# Nanobody variants against MutH

The target is the DNA mismatch repair protein MutH: MQPPDTAPATPEELLARSYRIAGLSLGELAELAHVAIPENLQRHKGWPGMLIEKWLGATAGSKPQQDFPELGVELKTIPIDGNFNPLETTYVCYAPLISKPGTTWQTSNVRNKLQQVLWVPLEGDRAIPLAQRRVATAFFWQPDAREDAILQKDWEELTEMIVLGEVEKITARLGQALHIRPKAASGNVLTDAFDADGQKIKTRPRGFYLRTSFTGAVLHRHFT

The starting nanobody, numbered sequentially along its chain, is: DVQLVESGGGLVQPGGSLRLSCAASGFTLSRYATGWFRQAPGKEREFIGAIDSYGGKTYYEVSEKGRFTISRDNSKNTLYLQMNSLRPEDTAVYYCAADLLKKFGGIGFYWGQGTLVTVSS

Computed backbone of the complex, before any changes:
């Protein structure tokens, strides 16, 4: 058993690949793929996701495109506890701090990244050594009408604050399902934004994230 | 009580056919991803195929496509595996599986006890 060399041709093939690895540990998957296991995730937070991408045949990259662009599918690994509750918020994409005129929810990168998702839950309990954490069964998800409306409202409210020059006032408490947090990928890297007077300022990059209450509801709807 | 009980295994000649049944009790089969795995002696388990829980679509391991067919009868709460053109390498214990271990605090599929299929002349 080894990682596939090719992207899946259909969503059905993608799901079948996820079923082949269900119940296996990250250590078993890494060994079979000849990939080294990091000592911990502090400096390797993306490692479990990259291992799963390898086993599902996802294209590598940090581009705004989906992980399976020919299928229109985004892959999301999500750490869970023993009750299938998510242990972390889920990163979606960078939040643009200088908005293009005419951007709408329908054309947003957030919606593009969330319109069809394959969720792959992983054991994330700190008491379980990394190599022993298991992969749960994956499932497809698209936002229903209520979920999409909540995401749209949050996106519009948060985006309006950016447009009005209020990026520094955005806290992680704003947004019902979708919220904005500093993106710490480079630590001290700053990017351009505008203040309320229209003056260019430097600030930390921001990302859109899904709250655990939202992803928890998604997981429980599919597993209960 | 949750149970998955496989039946229909046995001895068959190469080129023959068998239909395996998996009777489910204690849960509604159509609410969960369900499918078939097999394990030959001394080998790792192999995924054969499954029916998902949200569209009723079937998925097969590519190497088994065309010979094996998975179906479900919701009125009987039973999953089936039709196997055609059987070969000696298909000799294995065949397991029905359902994605419900989360109900028991586990990860992966819940397994039946298995039914033995032997393909030999």
């Amino acid at each position: 058993m080894q990682p596939p060399d090719t992207a899946p041709a259909t969503p059905e093939e993608l799901l079948a690949r996820s079923y082949r690895i269900a119940g296996l540990s990250l250590g078993e998957l890494a060994e079979l793929a000849h990939v080294a296991i990091p000592e911990n995730l502090q400096r390797h937070k993306g490692w479990p996701g990259m291992l799963i991408e390898k086993w599902l045949g996802a294209t590598a990259g940090s581009k705004p495109q989906q992980d399976f662009p020919e299928l229109g599918v985004e892959l999301k690994t999500i750490p869970i506890d023993g009750n299938f509750n998510p242990l972390e918020t889920t990163y979606v994409c960078y939040a643009p701090l200088i908005s293009k005129p005419g951007t709408t929810w329908q054309t947003s990168n957030v919606r593009n990244k969330l319109q069809q998702v394959l969720w792959v839950p992983l054991e994330g309990d700190r008491a379980i050594p990394l190599a022993q954490r298991r992969v749960a069964t994956a499932f497809f998800w698209q936002p229903d009408a209520r979920e999409d409306a909540i995401l749209q409202k949050d996106w519009e409210e948060l985006t309006e604050m950016i447009v009005l020059g209020e990026v520094e006032k955005i806290t992680a408490r704003l947004g019902q399902a979708l919220h904005i947090r500093p993106k710490a990928a480079s630590g001290n890297v700053l990017t351009d934004a505008f203040d309320a007077d229209g003056q260019k300022i430097k600030t930390r990059p921001r990302g859109f994230y899904l709250r655990t209450s939202f992803t928890g509801a998604v997981l429980h709807r599919h597993f209960t | 009580d949750v149970q998955l009980v496989e039946s229909g295994g046995g001895l068959v000649q190469p080129g023959g056919s068998l239909r395996l049944s998996c009777a489910a009790s204690g849960f509604t089969l159509s609410r969960y991803a369900t499918g078939w795995f097999r394990q030959a002696p001394g080998k790792e388990r192999e995924f054969i195929g499954a029916i998902d829980s949200y569209g009723g679509k079937t998925y097969y391991e590519v190497s088994e496509k065309g010979r094996f067919t998975i179906s479900r009868d919701n009125s009987k709460n039973t999953l089936y595996l039709q196997m055609n053109s059987l070969r000696p390498e298909d000799t294995a214990v065949y397991y029905c599986a359902a994605d419900l271990l989360k109900k028991f605090g586990g990860i992966g599929f819940y397994w039946g006890q298995g039914t033995l299929v032997t393909v030999s002349s």

All structures and effects on binding are computed predictions, not measurements.

## Trial 1: Ala50Tyr

The binder's Ala50, in CDR2, rests against MutH Tyr19. Does Ala50Tyr hurt binding?

Prediction: No, it is expected to help greatly, and this variant becomes the incumbent. Tyr50 hydrogen-bonds to the backbone of MutH Glu12 and contacts Leu15, Ala16 and Tyr19. The ring probably covers helix surface that alanine cannot reach.

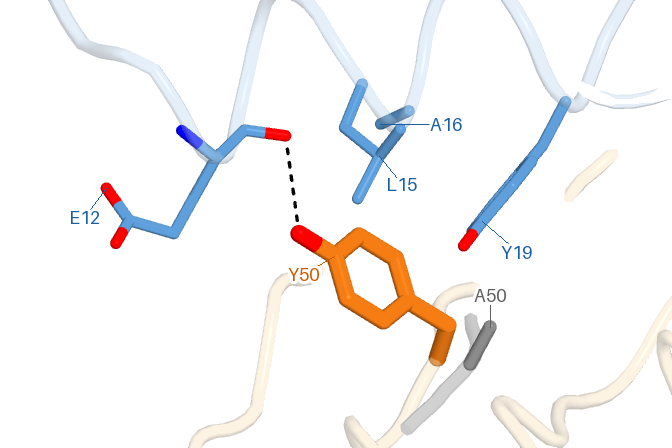
Ala50Tyr (old side chain gray, new orange) beside MutH Glu12, Leu15, Ala16 and Tyr19 (blue). These views use one predicted model apiece and draw its polar contacts as dashes; the discussion ignores those that don't recur across predictions.

## Trial 2: Tyr59Arg

Tyr59, in CDR2, lies against MutH Glu12, Glu13 and Ala16. How should Tyr59Arg compare with the incumbent?

Prediction: Binding is likely much impaired. Arg59 forms a salt bridge with MutH Glu12 but leaves Glu13 and Ala16. In this setting, the charge pair apparently cannot replace the ring's packing.

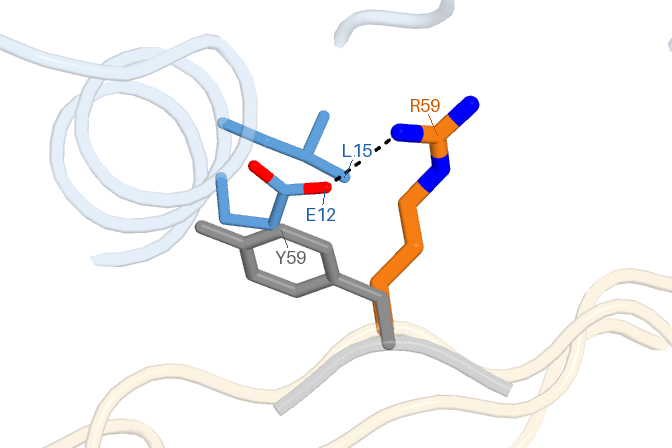
Tyr59Arg beside MutH Glu12 and Leu15.

## Trial 3: Tyr50Lys

The binder's Tyr50 spans MutH's helix from Glu12 to Tyr19. Is Tyr50Lys worth making?

Prediction: Probably not; binding is predicted to fall. The binder shifts, and Lys50 meets only MutH Tyr19, hydrogen-bonding to it. Reduced coverage of the helix may be the cost.

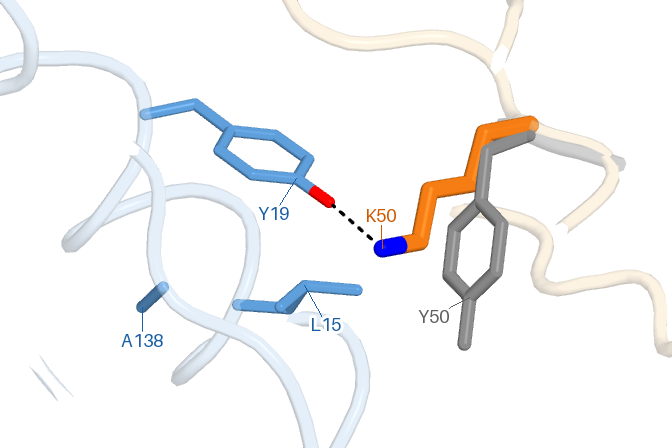
Tyr50Lys beside MutH Leu15, Tyr19 and Ala138.

## Trial 4: Ile107Trp

Ile107, in CDR3, nestles among MutH Phe84, Glu123, Arg134 and Ala136. Does Ile107Trp affect binding at all?

Prediction: Yes, modelled binding weakens sharply. Trp107 gains MutH Ile80, Leu122 and a backbone hydrogen bond with Gly23, but loses Phe84. The binder's Phe47, Leu101 and Phe109 also lose contacts, suggesting that the bulk unsettles the fit.

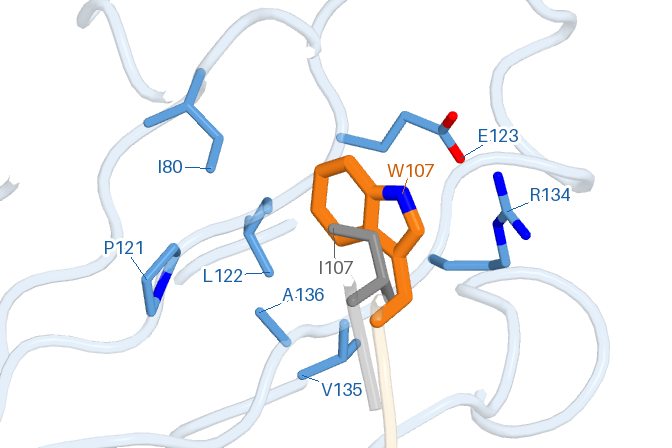
Ile107Trp among MutH Ile80, Leu122, Glu123, Arg134 and Ala136.

## Trial 5: Tyr59Asn/Phe109Tyr

The binder's Tyr59 touches MutH Glu12, Glu13 and Ala16, while CDR3's Phe109 touches MutH Tyr19, Ala22 and Thr137. What affinity change is expected for Tyr59Asn/Phe109Tyr?

Prediction: A large decrease. The model cannot place this variant reliably, so its contacts are unknown, and neither replacement can be blamed alone.

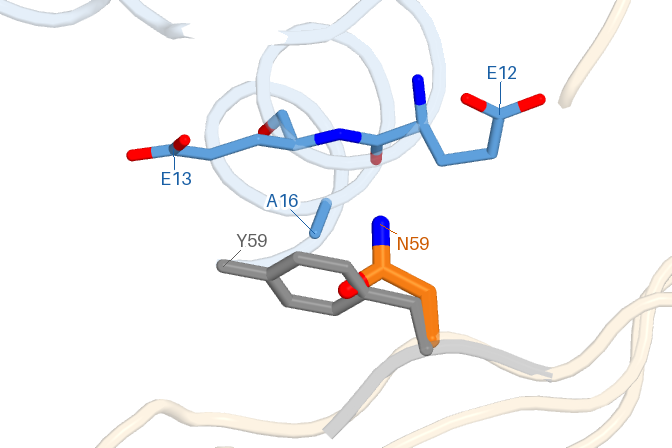
Tyr59Asn, overlaid on the incumbent's pose, beside MutH Glu12, Glu13 and Ala16.

## Trial 6: Asp99Gly

Asp99, in CDR3, hydrogen-bonds to MutH Thr137. Does Asp99Gly enhance affinity over the incumbent?

Prediction: No, computed affinity is diminished. Gly99 only grazes that threonine, and the binder's Leu101 loses MutH Phe84, Thr137 and Phe223. Aspartate may both supply a bond and hold the loop in place.

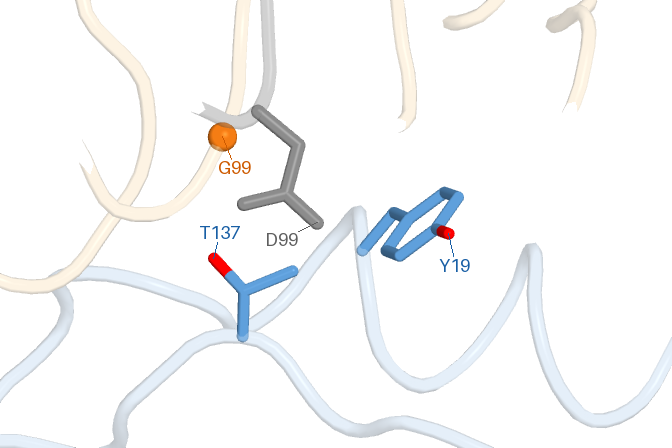
Asp99Gly beside MutH Tyr19 and Thr137.

## Trial 7: Tyr50Arg

The binder's Tyr50 bonds to MutH's Glu12 backbone and touches Leu15, Ala16 and Tyr19. Does Tyr50Arg hurt binding?

Prediction: Yes, predicted binding suffers badly. Arg50 keeps only MutH Tyr19, through packing and a hydrogen bond. As with lysine, a flexible charged chain seems ill suited to this largely nonpolar patch.

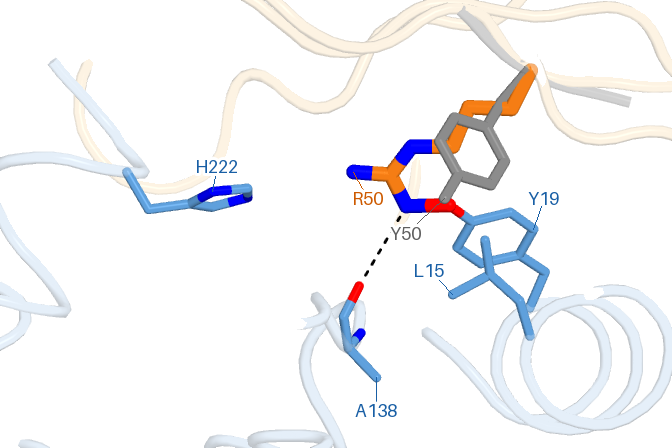
Tyr50Arg beside MutH Leu15, Tyr19, Ala138 and His222.

## Trial 8: Gly105Val

Gly105, in CDR3, just brushes MutH Phe84. How should Gly105Val compare with the incumbent?

Prediction: Binding is likely comparable, and the incumbent stays. Val105 makes no lasting target contact, which may explain the tolerance.

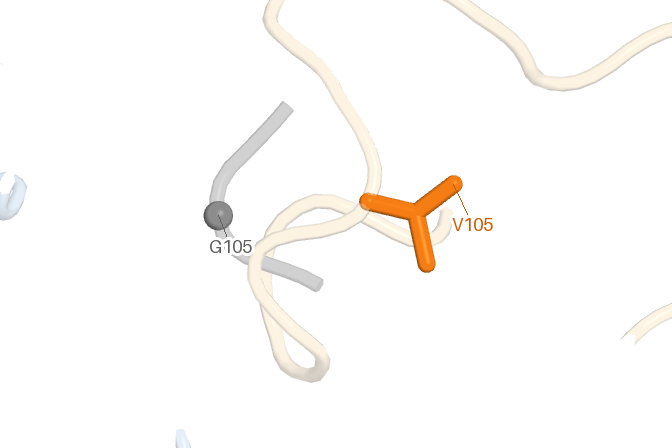
Gly105Val, with no MutH residue close enough to draw.

## Trial 9: Gly105Ser

The same binder glycine scarcely reaches MutH Phe84. Is Gly105Ser worthwhile?

Prediction: Probably not; binding is predicted to fall steeply. Ser105 finds no stable partner, and framework Phe47 loses MutH Arg20. The contacts do not explain so large a difference from valine.

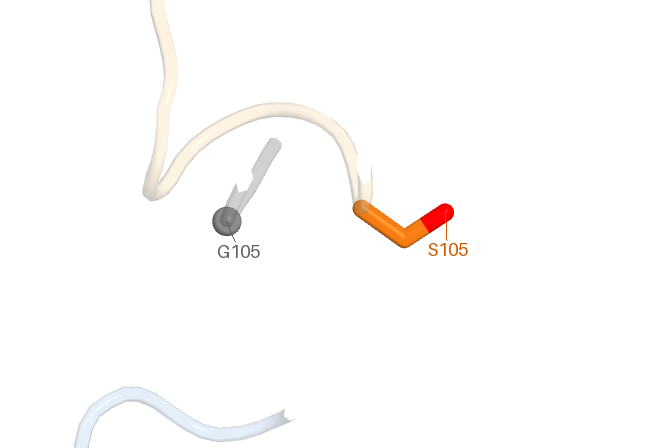
Gly105Ser, with no MutH residue near enough to show.

## Trial 10: Tyr59Lys/Leu101Ile

The binder's Tyr59 meets MutH Glu12, Glu13 and Ala16, and CDR3's Leu101 meets MutH Phe84, Thr137 and Phe223. Does Tyr59Lys/Leu101Ile do anything to binding?

Prediction: Yes, it greatly weakens modelled binding. No dependable pose emerges, and either replacement, or both, could be responsible.

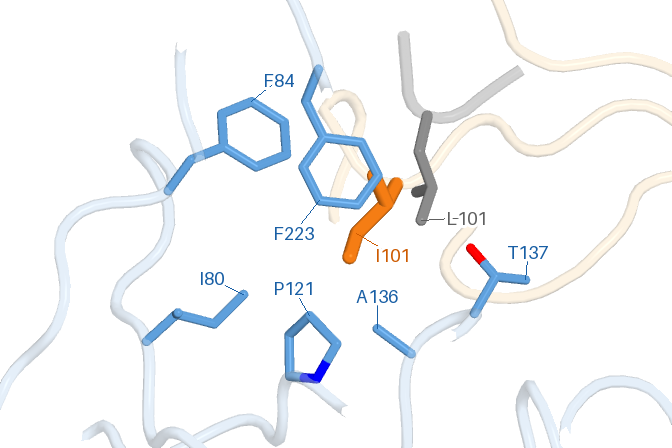
Leu101Ile among MutH Ile80, Phe84, Thr137 and Phe223.

## Trial 11: Lys102Gly

Lys102, in CDR3, leans on MutH His222 and Phe223. What affinity change is expected for Lys102Gly?

Prediction: An increase, so Gly102 joins Tyr50 in the incumbent. Glycine only skims MutH Phe84, so new contacts do not explain the gain. The loop may settle more easily without the long charged chain.

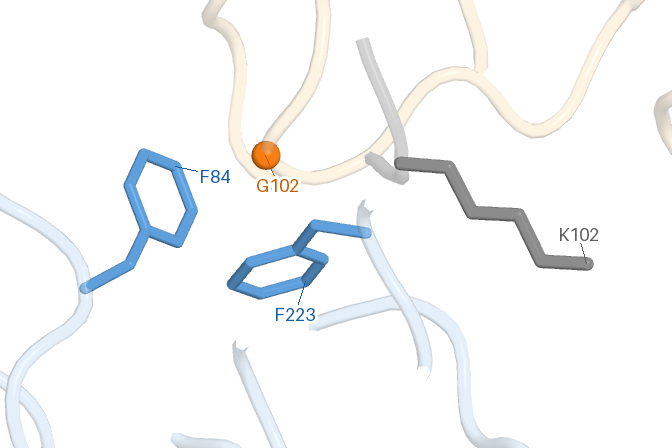
Lys102Gly beside MutH Phe84 and Phe223.

## Trial 12: Tyr50Ile/Tyr59Arg

Together, these binder tyrosines cover MutH Glu12, Glu13, Leu15, Ala16 and Tyr19. Does Tyr50Ile/Tyr59Arg enhance affinity over the incumbent?

Prediction: Yes, computed affinity is enhanced, and both replacements are kept. In a shifted pose, Ile50 touches MutH Tyr19, while Arg59 salt-bridges MutH Glu12 and reaches Phe140. The binder's Lys57 and Glu61 lose salt bridges, but its Tyr54 now engages MutH Trp141 and Glu147. Since Tyr59Arg alone fares poorly, the gain probably depends on the combination and its new pose.

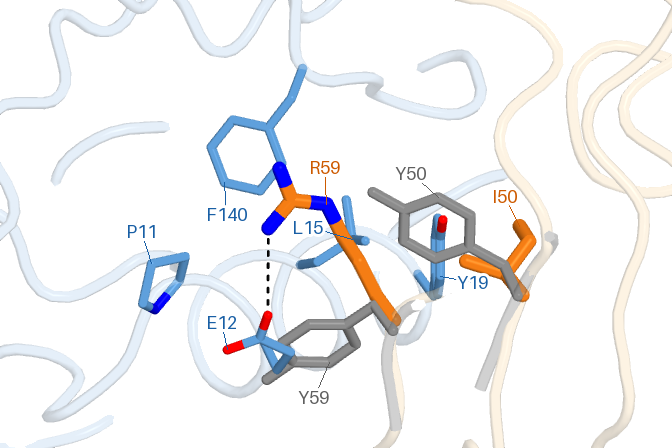
Tyr50Ile/Tyr59Arg beside MutH Glu12, Leu15, Tyr19 and Phe140.

## Trial 13: Tyr54Gly/Arg59Tyr

CDR2's Tyr54 hydrogen-bonds to MutH Trp141 and Glu147 and touches Arg221; the binder's Arg59 holds MutH Glu12 and Phe140. Does Tyr54Gly/Arg59Tyr hurt binding?

Prediction: Yes, a large loss is expected. The binder moves, Gly54 has no consistent contact, and Tyr59 reaches only MutH Ala16. Both anchors probably matter, though their contributions cannot be separated.

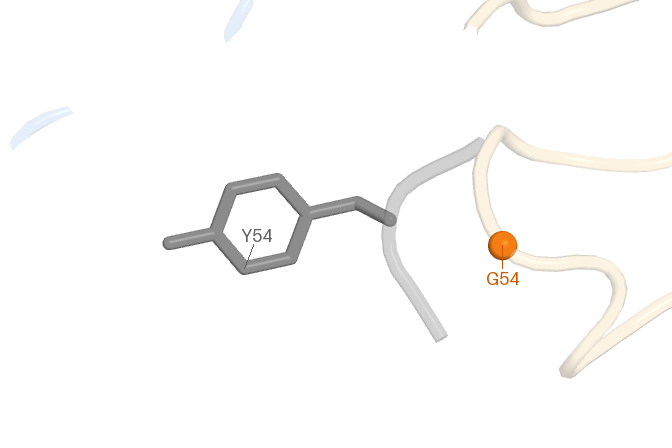
Tyr54Gly, with no MutH residue close enough to draw.

## Trial 14: Gly108Gln

Gly108, in CDR3, lightly touches MutH Ala22, Gly23 and Thr137. How should Gly108Gln compare with the incumbent?

Prediction: Binding is likely much impaired, and the variant cannot be placed with confidence. There may be too little room for glutamine.

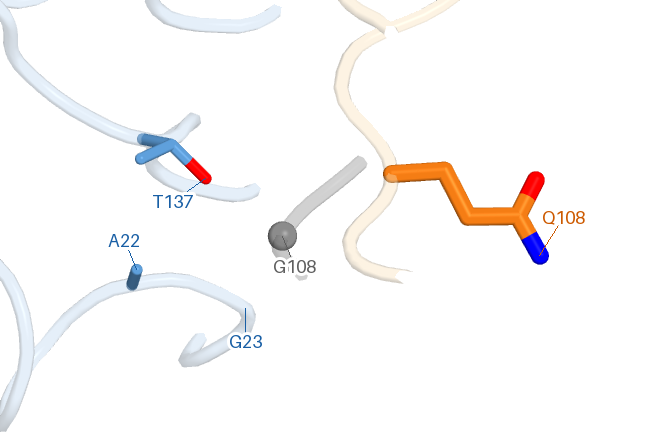
Gly108Gln, overlaid on the incumbent's pose, beside MutH Ala22, Gly23 and Thr137.

## Ala50Ile/Tyr59Arg/Lys102Gly

The best design overall has a confidently modelled interface and is predicted to bind far better than the start: DVQLVESGGGLVQPGGSLRLSCAASGFTLSRYATGWFRQAPGKEREFIGIIDSYGGKTRYEVSEKGRFTISRDNSKNTLYLQMNSLRPEDTAVYYCAADLLGKFGGIGFYWGQGTLVTVSS

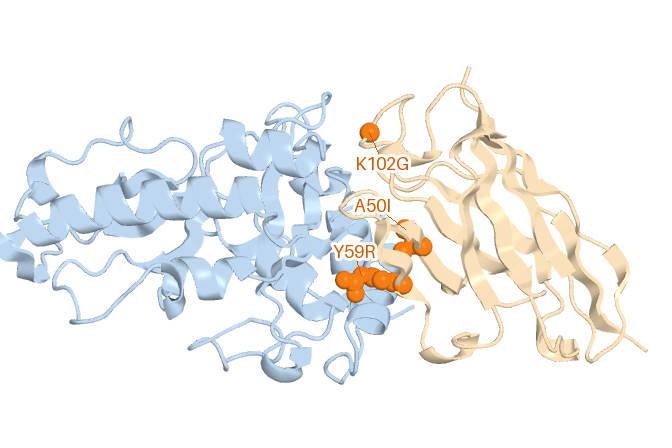
The final complex, with MutH pale blue, the binder pale orange and side chains that differ from the start as orange spheres.

## What MutH wants from a binder

The predictions favor aromatic or nonpolar side chains around MutH Tyr19, supplied by the binder's Phe37, Phe47, Phe109 and position 50. Positions 50 and 59 appear coupled: two tyrosines do well, but isoleucine with arginine does better. In that pose, Arg59 pairs with MutH Glu12, and the binder's Tyr54 bonds to MutH Trp141 and Glu147.

In CDR3, they favor Asp99 beside MutH Thr137 and Arg221, the aliphatic Leu101 and Ile107 against MutH Phe84, and glycine at binder positions 102 and 108.

They disfavor positive charge at 50, Arg59 alongside Tyr50, glycine at 99, serine at 105, tryptophan at 107 and glutamine at 108.